# Designing an antibody Fv against HypA

The target is HypA from Pseudomonadota, a nickel metallochaperone involved in hydrogenase maturation. Its site lies mostly on β-strands, with contributions from nearby loops and helices, and mixes charged side chains with nonpolar patches.

Target: MHEQHLMQDVMRQIESVASREQAGEILRVRVWLGALSHFSAASFTEHFRRLAAGSCMQNASLELTKSEDIHHPDAQGVIIESIDVSPPVAGREDTKMTCSRSREC

Starting design: VH: QVQLVQSGAEVKKPGASVKVSCKASGYTYTNYEINWVRQAPGQGLEWMGWILMESGTTNYAQKVQGRVTMTADTSTSTAYMDLRSLRSDDTAVYYCARRDLLISPGSDGGRLVWGQGTTVTVSS VL: DIVMTQTPLSLSVTPGQPASISCKSSQSLVLSSGRTRLYWYLQKPGQPPQLLIYEASNRASGVPDRFSGSGSGTDFTLKISRVEAEDVGIYYCMQDFNNPLTFGQGTKVEIK

Co-folded model of the target and the binder:
């Protein structure tokens, strides 16, 4: 349940960025995993790949940072650190964006 | 321990193509990026693009867009960089560099682990 | 593209003396988590680049403690407290905050 909420929030934020940027593909997603988020890198990757299948995210590079700082203010959640998108065909270039944090719902 | 071993030096004429290979060995996952970076004689480092080994997704630097193709063979853990329509200013050492996709505290993860380089000389 | 500007481009240092290299980025390299996407590499003659400092201030495994990195945002410094003969080479700062990955011009360090 906890992981489901965090994962749904992550996917929603990525979809929002993709829509706002009119992206053809998500090229890279960087996610910071809080020490108390209950995600391992392996479990996050499994959930992400399953939910990304058939979407603009399915081929994205997934970069994960696992924190061990239980005192971090966001230790119970995950943070989307950046999302790299393909631009529209004319003027193609990667766009890095600072994303809002995800917290336990 | 990951090691990247690249193919040998190449001498080419203007207008030709070159294909450089980069084989990863060691105990690794297949979900990683291979970046290509070149260095002309006496010059700095220039990023050319990356390929995600698992999916074959590529991202090319604009300067080489249209002349470069990066491919991956996951069965041999080998990445390839094919540069076409060579010019004399493509003379460089070409590096492949692996980016690990998991970063832990105290880890060097997210950094580039470099191959030995492949010298490509383009001369008339 | 994020422009990385190194100064100086060349240093000639007496053995045992300190050295300092500046790197400035055209925009902030700080992610929303607070992590800084700035790296220092040393390229010794005839070798590929090797990592010295990751995330602005952390020494990579096996790097001597005479190397230190500092700075945040857009202004970064690599310091060598006492330069030794094995420190000869070209030092590059690099960012991976955005594609394309970009490098500073390099700083050549030589022993006088």
């Amino acid at each position: 349940m906890h992981e489901q909420h965090l994962m749904q929030d992550v996917m929603r934020q990525i979809e929002s960025v993709a829509s706002r940027e009119q992206a053809g593909e998500i090229l890279r997603v960087r996610v910071w995993l809080g020490a108390l988020s209950h995600f391992s890198a392996a479990s996050f990757t499994e959930h992400f790949r399953r939910l990304a299948a058939g979407s603009c995210m399915q081929n994205a590079s997934l970069e994960l940072t696992k924190s061990e700082d239980i005192h971090h203010p966001d230790a119970q959640g995950v943070i989307i650190e950046s999302i790299d998108v393909s631009p529209p065909v004319a003027g193609r270039e990667d766009t890095k964006m600072t994303c809002s944090r995800s917290r336990e719902c | 321990q990951v090691q990247l071993v690249q193919s040998g030096a190449e001498v080419k004429k203007p207008g030709a193509s070159v294909k450089v290979s980069c084989k990863a060995s060691g105990y690794t996952y297949t979900n990683y990026e291979i970046n290509w970076v070149r260095q002309a004689p006496g010059q700095g480092l220039e990023w050319m693009g990356w390929i995600l080994m698992e999916s074959g997704t590529t991202n090319y630097a604009q300067k080489v867009q249209g002349r470069v193709t990066m491919t991956a063979d996951t069965s041999t853990s080998t990445a390839y960089m094919d540069l076409r329509s060579l010019r004399s200013d493509d003379t460089a050492v070409y590096y492949c560099a692996r980016r690990d996709l998991l970063i832990s505290p105290g880890s060097d993860g997210g950094r580039l682990v470099w191959g030995q380089g492949t010298t490509v000389t383009v001369s008339s | 593209d994020i422009v990385m500007t190194q100064t100086p481009l060349s240093l000639s240092v007496t053995p045992g003396q300190p050295a300092s290299i500046s790197c400035k980025s055209s925009q902030s390299l700080v992610l929303s988590s607070g992590r800084t996407r700035l790296y220092w590499y040393l390229q010794k003659p005839g070798q590929p680049p090797q990592l010295l400092i990751y995330e602005a201030s952390n020494r990579a495994s096996g790097v001597p403690d005479r190397f230190s990195g500092s700075g945040s945002g857009t202004d970064f410094t690599l310091k060598i407290s006492r330069v030794e003969a094995e420190d000869v080479g070209i030092y590059y700062c690099m960012q991976d905050f955005n594609n394309p990955l970009t490098f500073g011009q390099g700083t050549k360090v030589e022993i006088k």

Every structure and outcome here is predicted, and none is measured. Numbering is sequential along each chain. Binder residues are labelled VH or VL.

At the start, CDR-H3 pairs backbone to backbone with target L64 and K66, CDR-H2 lies over target L27, N59 and S61, and CDR-L1 meets target E63, T65 and E81. This design is the current lead until a variant beats it.

## VH N59F and VL N99G

Q: Which way, if any, would these mutations move predicted binding?

A: It stays about level. VH N59 in CDR-H2 only grazes target L27 and D94, and phenylalanine finds no steady partner. In CDR-L3, glycine trades light contact with target R28 and D84 for a backbone hydrogen bond to D84, to no evident benefit.

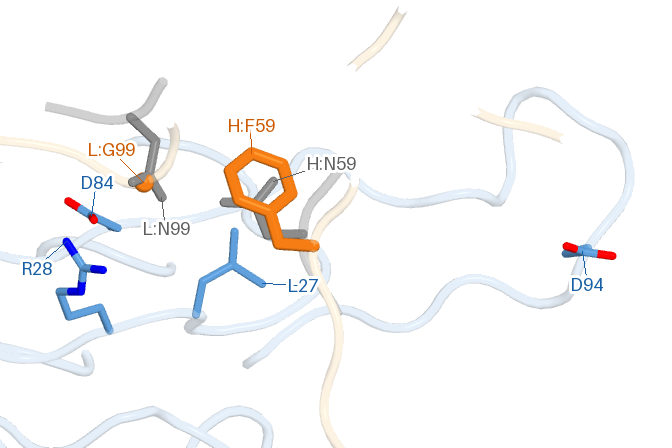
VH N59F and VL N99G near target L27, R28 and D84, with old side chains gray, new ones orange and target residues blue. Dashes in these pictures mark polar contacts in a single prediction; the text follows the consensus of the predictions, so the two can differ.

## VL N98V and VL N99H

Q: Should we expect these mutations to improve the binder?

A: No, expect no meaningful change. Valine gives up packing on target K96, while histidine packs on target R28 and D84 and hydrogen-bonds to D84 through its backbone. VH T57 loses its bond to target N59, so gains and losses may cancel.

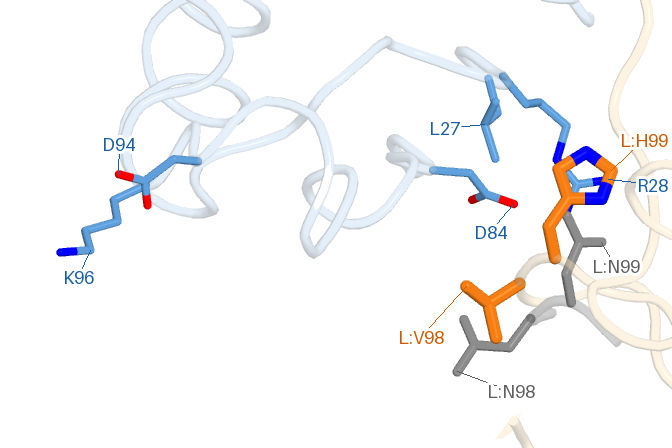
VL N98V and N99H with target R28, D84 and K96.

## VL L31T

Q: Is this variant predicted to bind more strongly than the current lead?

A: No, more weakly. This CDR-L1 leucine packs on target E81. Threonine keeps that contact and adds a hydrogen bond, so the contacts do not explain the decline.

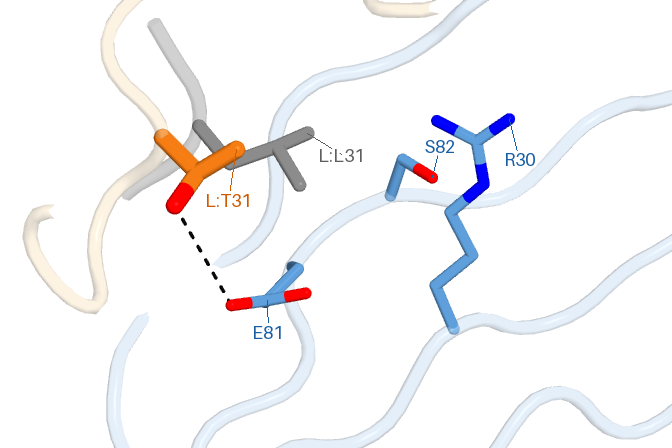
VL L31T beside target R30 and E81.

## VH R99L and VL F97L

Q: In what direction would these mutations shift predicted binding?

A: Sharply downward. VH R99 in CDR-H3 sits near the like-charged target R28, and the VL F97 backbone bonds to target K96. Removing the charge might look helpful, but the variant cannot be placed reliably on the target. Either mutation could be responsible.

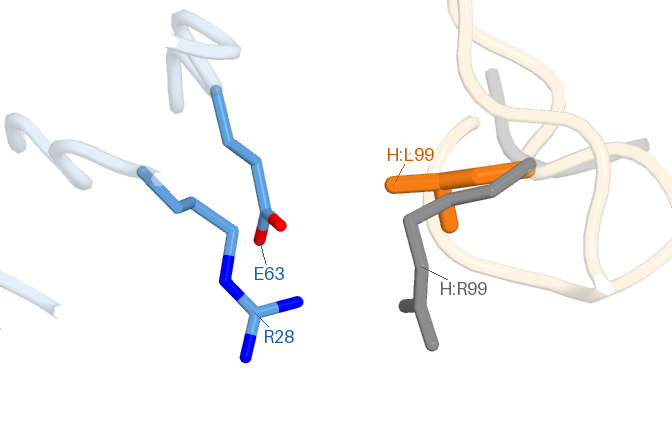
VH R99L laid onto the earlier pose, near target R28 and E63.

## VH L101W

Q: If we introduce this mutation, should we expect improvement?

A: No, expect a decline. Leucine packs on target E63 and pairs its backbone with target L64. Tryptophan packs on target L62 and E63 but loses the pairing, suggesting that its bulk pushes CDR-H3 off the strand.

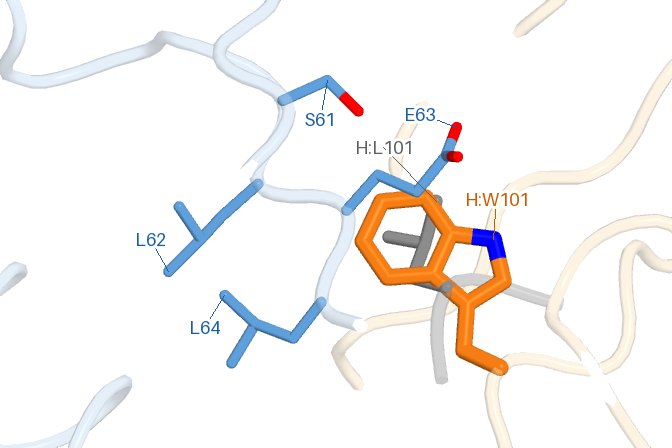
VH L101W beside target L62, E63 and L64.

## VH N59V and VL N99T

Q: Is this variant a stronger predicted binder than the current lead?

A: No, about equivalent. Valine merely brushes target L27, and threonine stays as loosely placed by target R28 and D84 as asparagine. Both positions appear peripheral.

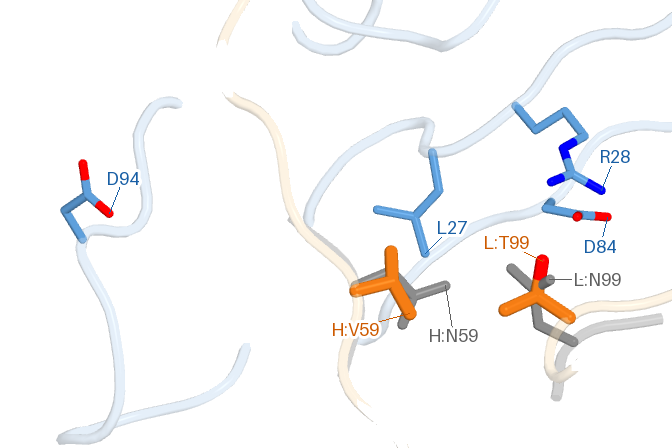
VH N59V and VL N99T near target L27, R28 and D84.

## VH S104I and VL R35Y

Q: Where would these mutations take predicted binding?

A: Far downward. VH S104 only skims target K66, whereas VL R35 hydrogen-bonds to target T65 and forms a salt bridge with target E81. The variant has no dependable binding arrangement. Tyrosine cannot supply that salt bridge, a plausible cause, though isoleucine may also disturb CDR-H3.

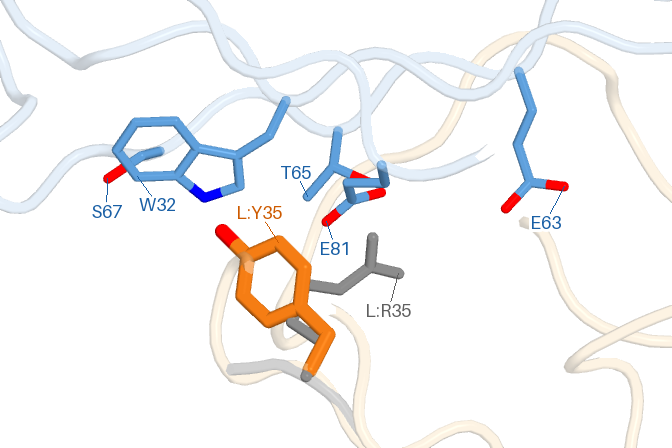
VL R35Y laid onto the earlier pose, near target T65 and E81.

## VH L101R and VL D96T

Q: Should we expect a better binder from this pair?

A: No, expect a large decline. The Fv docks differently. Arginine leaves target E63 and L64 for L6, Q76 and V78, while VL position 96 loses its backbone bond to target R30 and just reaches P73. The original strand pairing is gone, but neither mutation can be blamed alone.

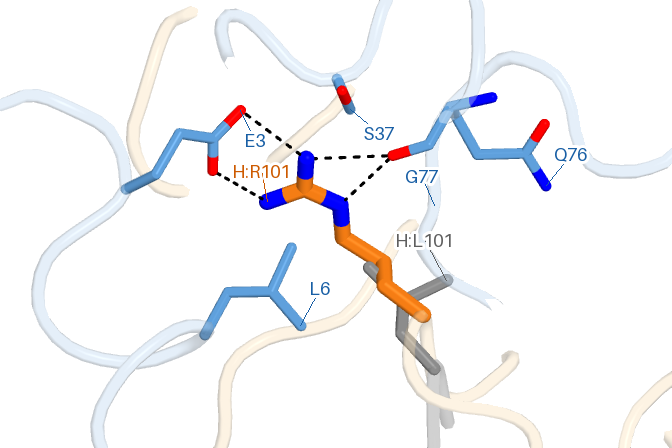
VH L101R near target L6 and Q76, with the old binder laid onto the new pose.

## VH N59F and VL F97Y

Q: Is this variant predicted to outperform the current lead?

A: No, they are comparable. VH F59 now packs on target L27, and the backbone bond from VL position 97 moves from target K96 to R30. A backbone contact needs no particular side chain, which may explain why this conservative aromatic swap is tolerated.

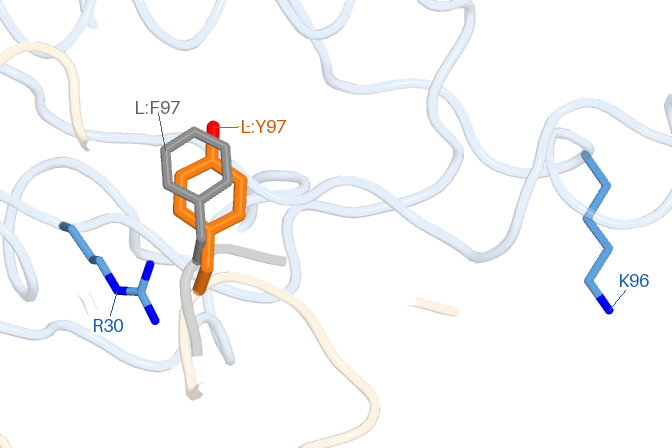
VL F97Y with target R30 and K96.

## VL R35N and VL R37H

Q: Which way would these mutations move predicted binding?

A: Downward. The CDR-L1 arginines form salt bridges, VL R35 with target E81 and VL R37 with target E63. Their shorter replacements hardly reach these partners. Losing the bridges probably outweighs any relief of repulsion between VL R37 and target R30.

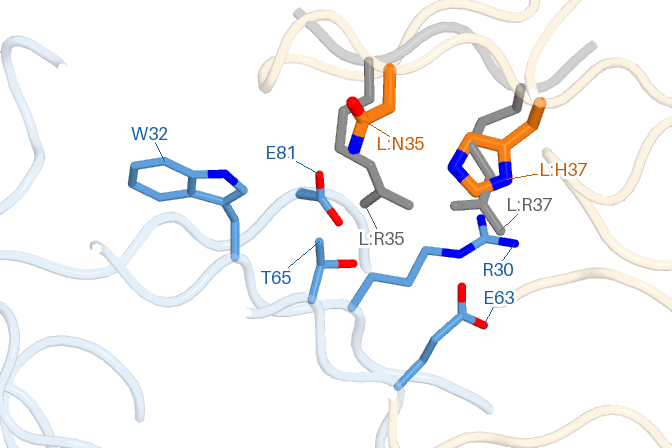
VL R35N and R37H facing target R30, E63, T65 and E81.

## VL L31D

Q: Should we expect this mutation to help?

A: No, expect weaker binding. Aspartate still packs on target E81, but places a negative charge beside it. Repulsion probably contributes, although neutral threonine also fares worse on this background, so losing leucine may matter too.

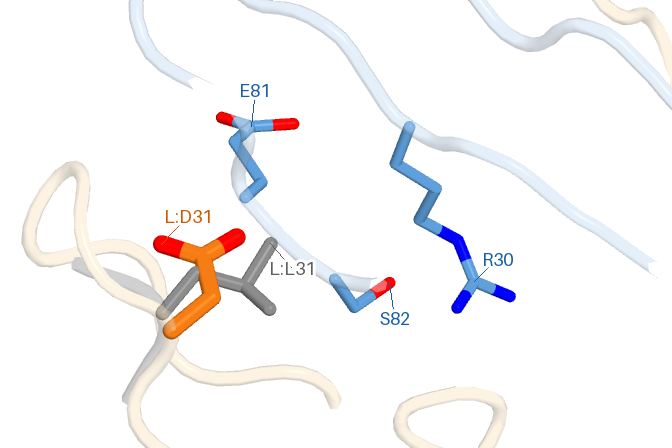
VL L31D beside target R30 and E81.

## VH T57V and VL L101F

Q: Is this variant a stronger predicted binder than the current lead?

A: Yes, stronger, and it becomes the current lead. VH T57 hydrogen-bonds to the target N59 backbone. Valine, similar in shape but nonpolar, instead packs on target L27, which VH W50 releases. VL position 101 goes from no steady contact to brushing target R28. Hydrophobic packing is a plausible benefit, but the mutations are not tested separately.

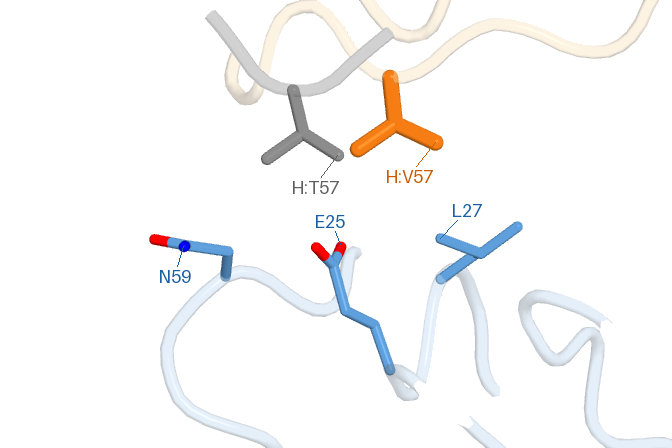
VH T57V near target E25, L27 and N59.

## VH L52D

Q: In what direction would this mutation move predicted binding?

A: Upward, so it joins the current lead. Leucine only packs on target S61, while aspartate both packs and hydrogen-bonds there. VH W50 also gains packing on S61, and VH S55 bonds to the target N59 backbone. A polar partner for the serine seems to seat CDR-H2 better.

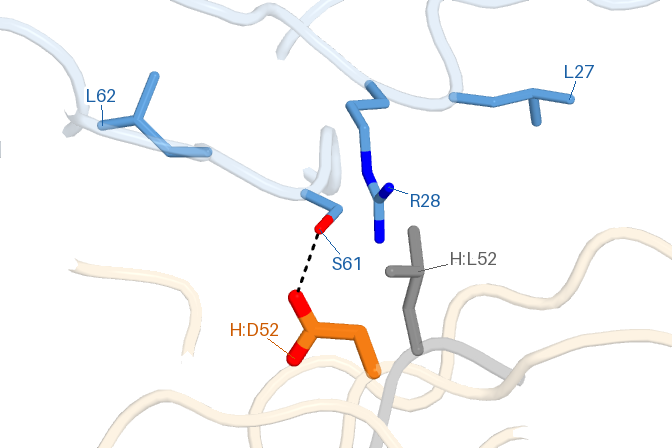
VH L52D beside target R28 and S61.

## VH S55T and VL L31T

Q: If we introduce these mutations, should we expect improvement?

A: Yes, improvement is expected, and both carry forward. VH T55 keeps the bond to the target N59 backbone and adds packing, plausibly through its extra methyl group. VL T31 adds a bond to target E81, while VL S32 loses one to the target I80 backbone. VL L31T alone hurts the starting design, so either VH S55T compensates or the changed background matters.

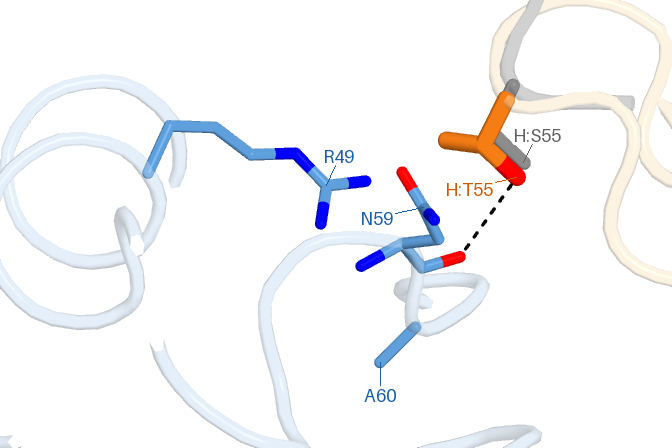
VH S55T near target R49, N59 and A60.

## VH V57Y and VL S32D

Q: Is this variant predicted to bind more strongly than the current lead?

A: No, much more weakly. Tyrosine keeps valine's packing on target L27, reaches N59 and A60, and hydrogen-bonds to E25. However, packing on target S61 by VH positions 50 and 57 disappears, as does the hold of VH T55 on target N59. VL D32, like serine, only grazes target I79 and I80. Crowding in CDR-H2 or added negative charge near target E81 could be responsible.

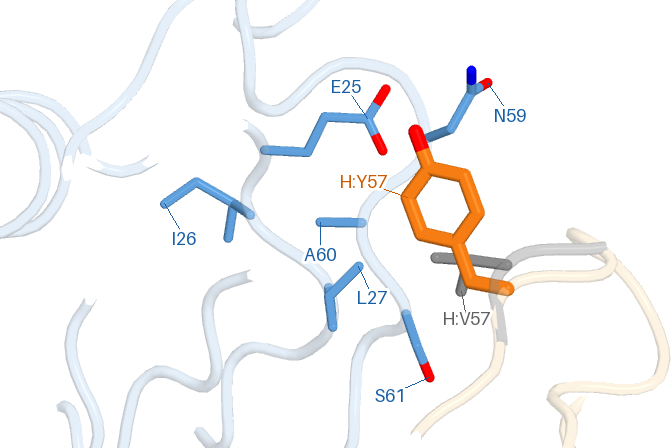
VH V57Y among target E25, L27, N59, A60 and S61.

## The resulting design

The best design carries VH L52D, S55T and T57V with VL L31T and L101F. It is predicted to bind far better than the start, with a confidently modelled interface.

Final design: VH: QVQLVQSGAEVKKPGASVKVSCKASGYTYTNYEINWVRQAPGQGLEWMGWIDMETGVTNYAQKVQGRVTMTADTSTSTAYMDLRSLRSDDTAVYYCARRDLLISPGSDGGRLVWGQGTTVTVSS VL: DIVMTQTPLSLSVTPGQPASISCKSSQSLVTSSGRTRLYWYLQKPGQPPQLLIYEASNRASGVPDRFSGSGSGTDFTLKISRVEAEDVGIYYCMQDFNNPFTFGQGTKVEIK

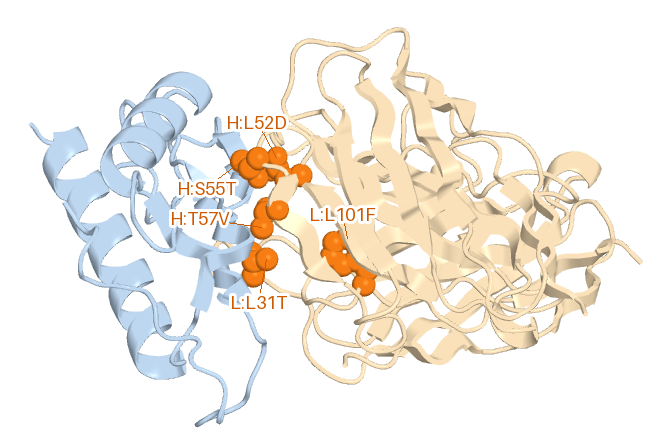
The final complex, with the target pale blue, the binder pale orange and side chains that differ from the start as orange spheres.

## What HypA wants from a binder

The predictions favor keeping the backbone pairing of VH L101 and I103 with target L64 and K66, alongside nonpolar packing by VH L102 on target A41 and L64. They also favor arginines at VL 35 and 37, facing target E81 and E63.

In CDR-H2, they favor compact side chains: aspartate at VH 52 for target S61, threonine at VH 55 for target N59, and valine at VH 57 for target L27. Only the aspartate's benefit is isolated. VH 59 and VL 98 and 99 appear tolerant.

They argue against bulk at VH 101, negative charge at VL 31 and, less certainly, a large ring at VH 57. Replacing VH R99 also looks risky: despite nearby positive charges, it forms a salt bridge with target E63 in the final model.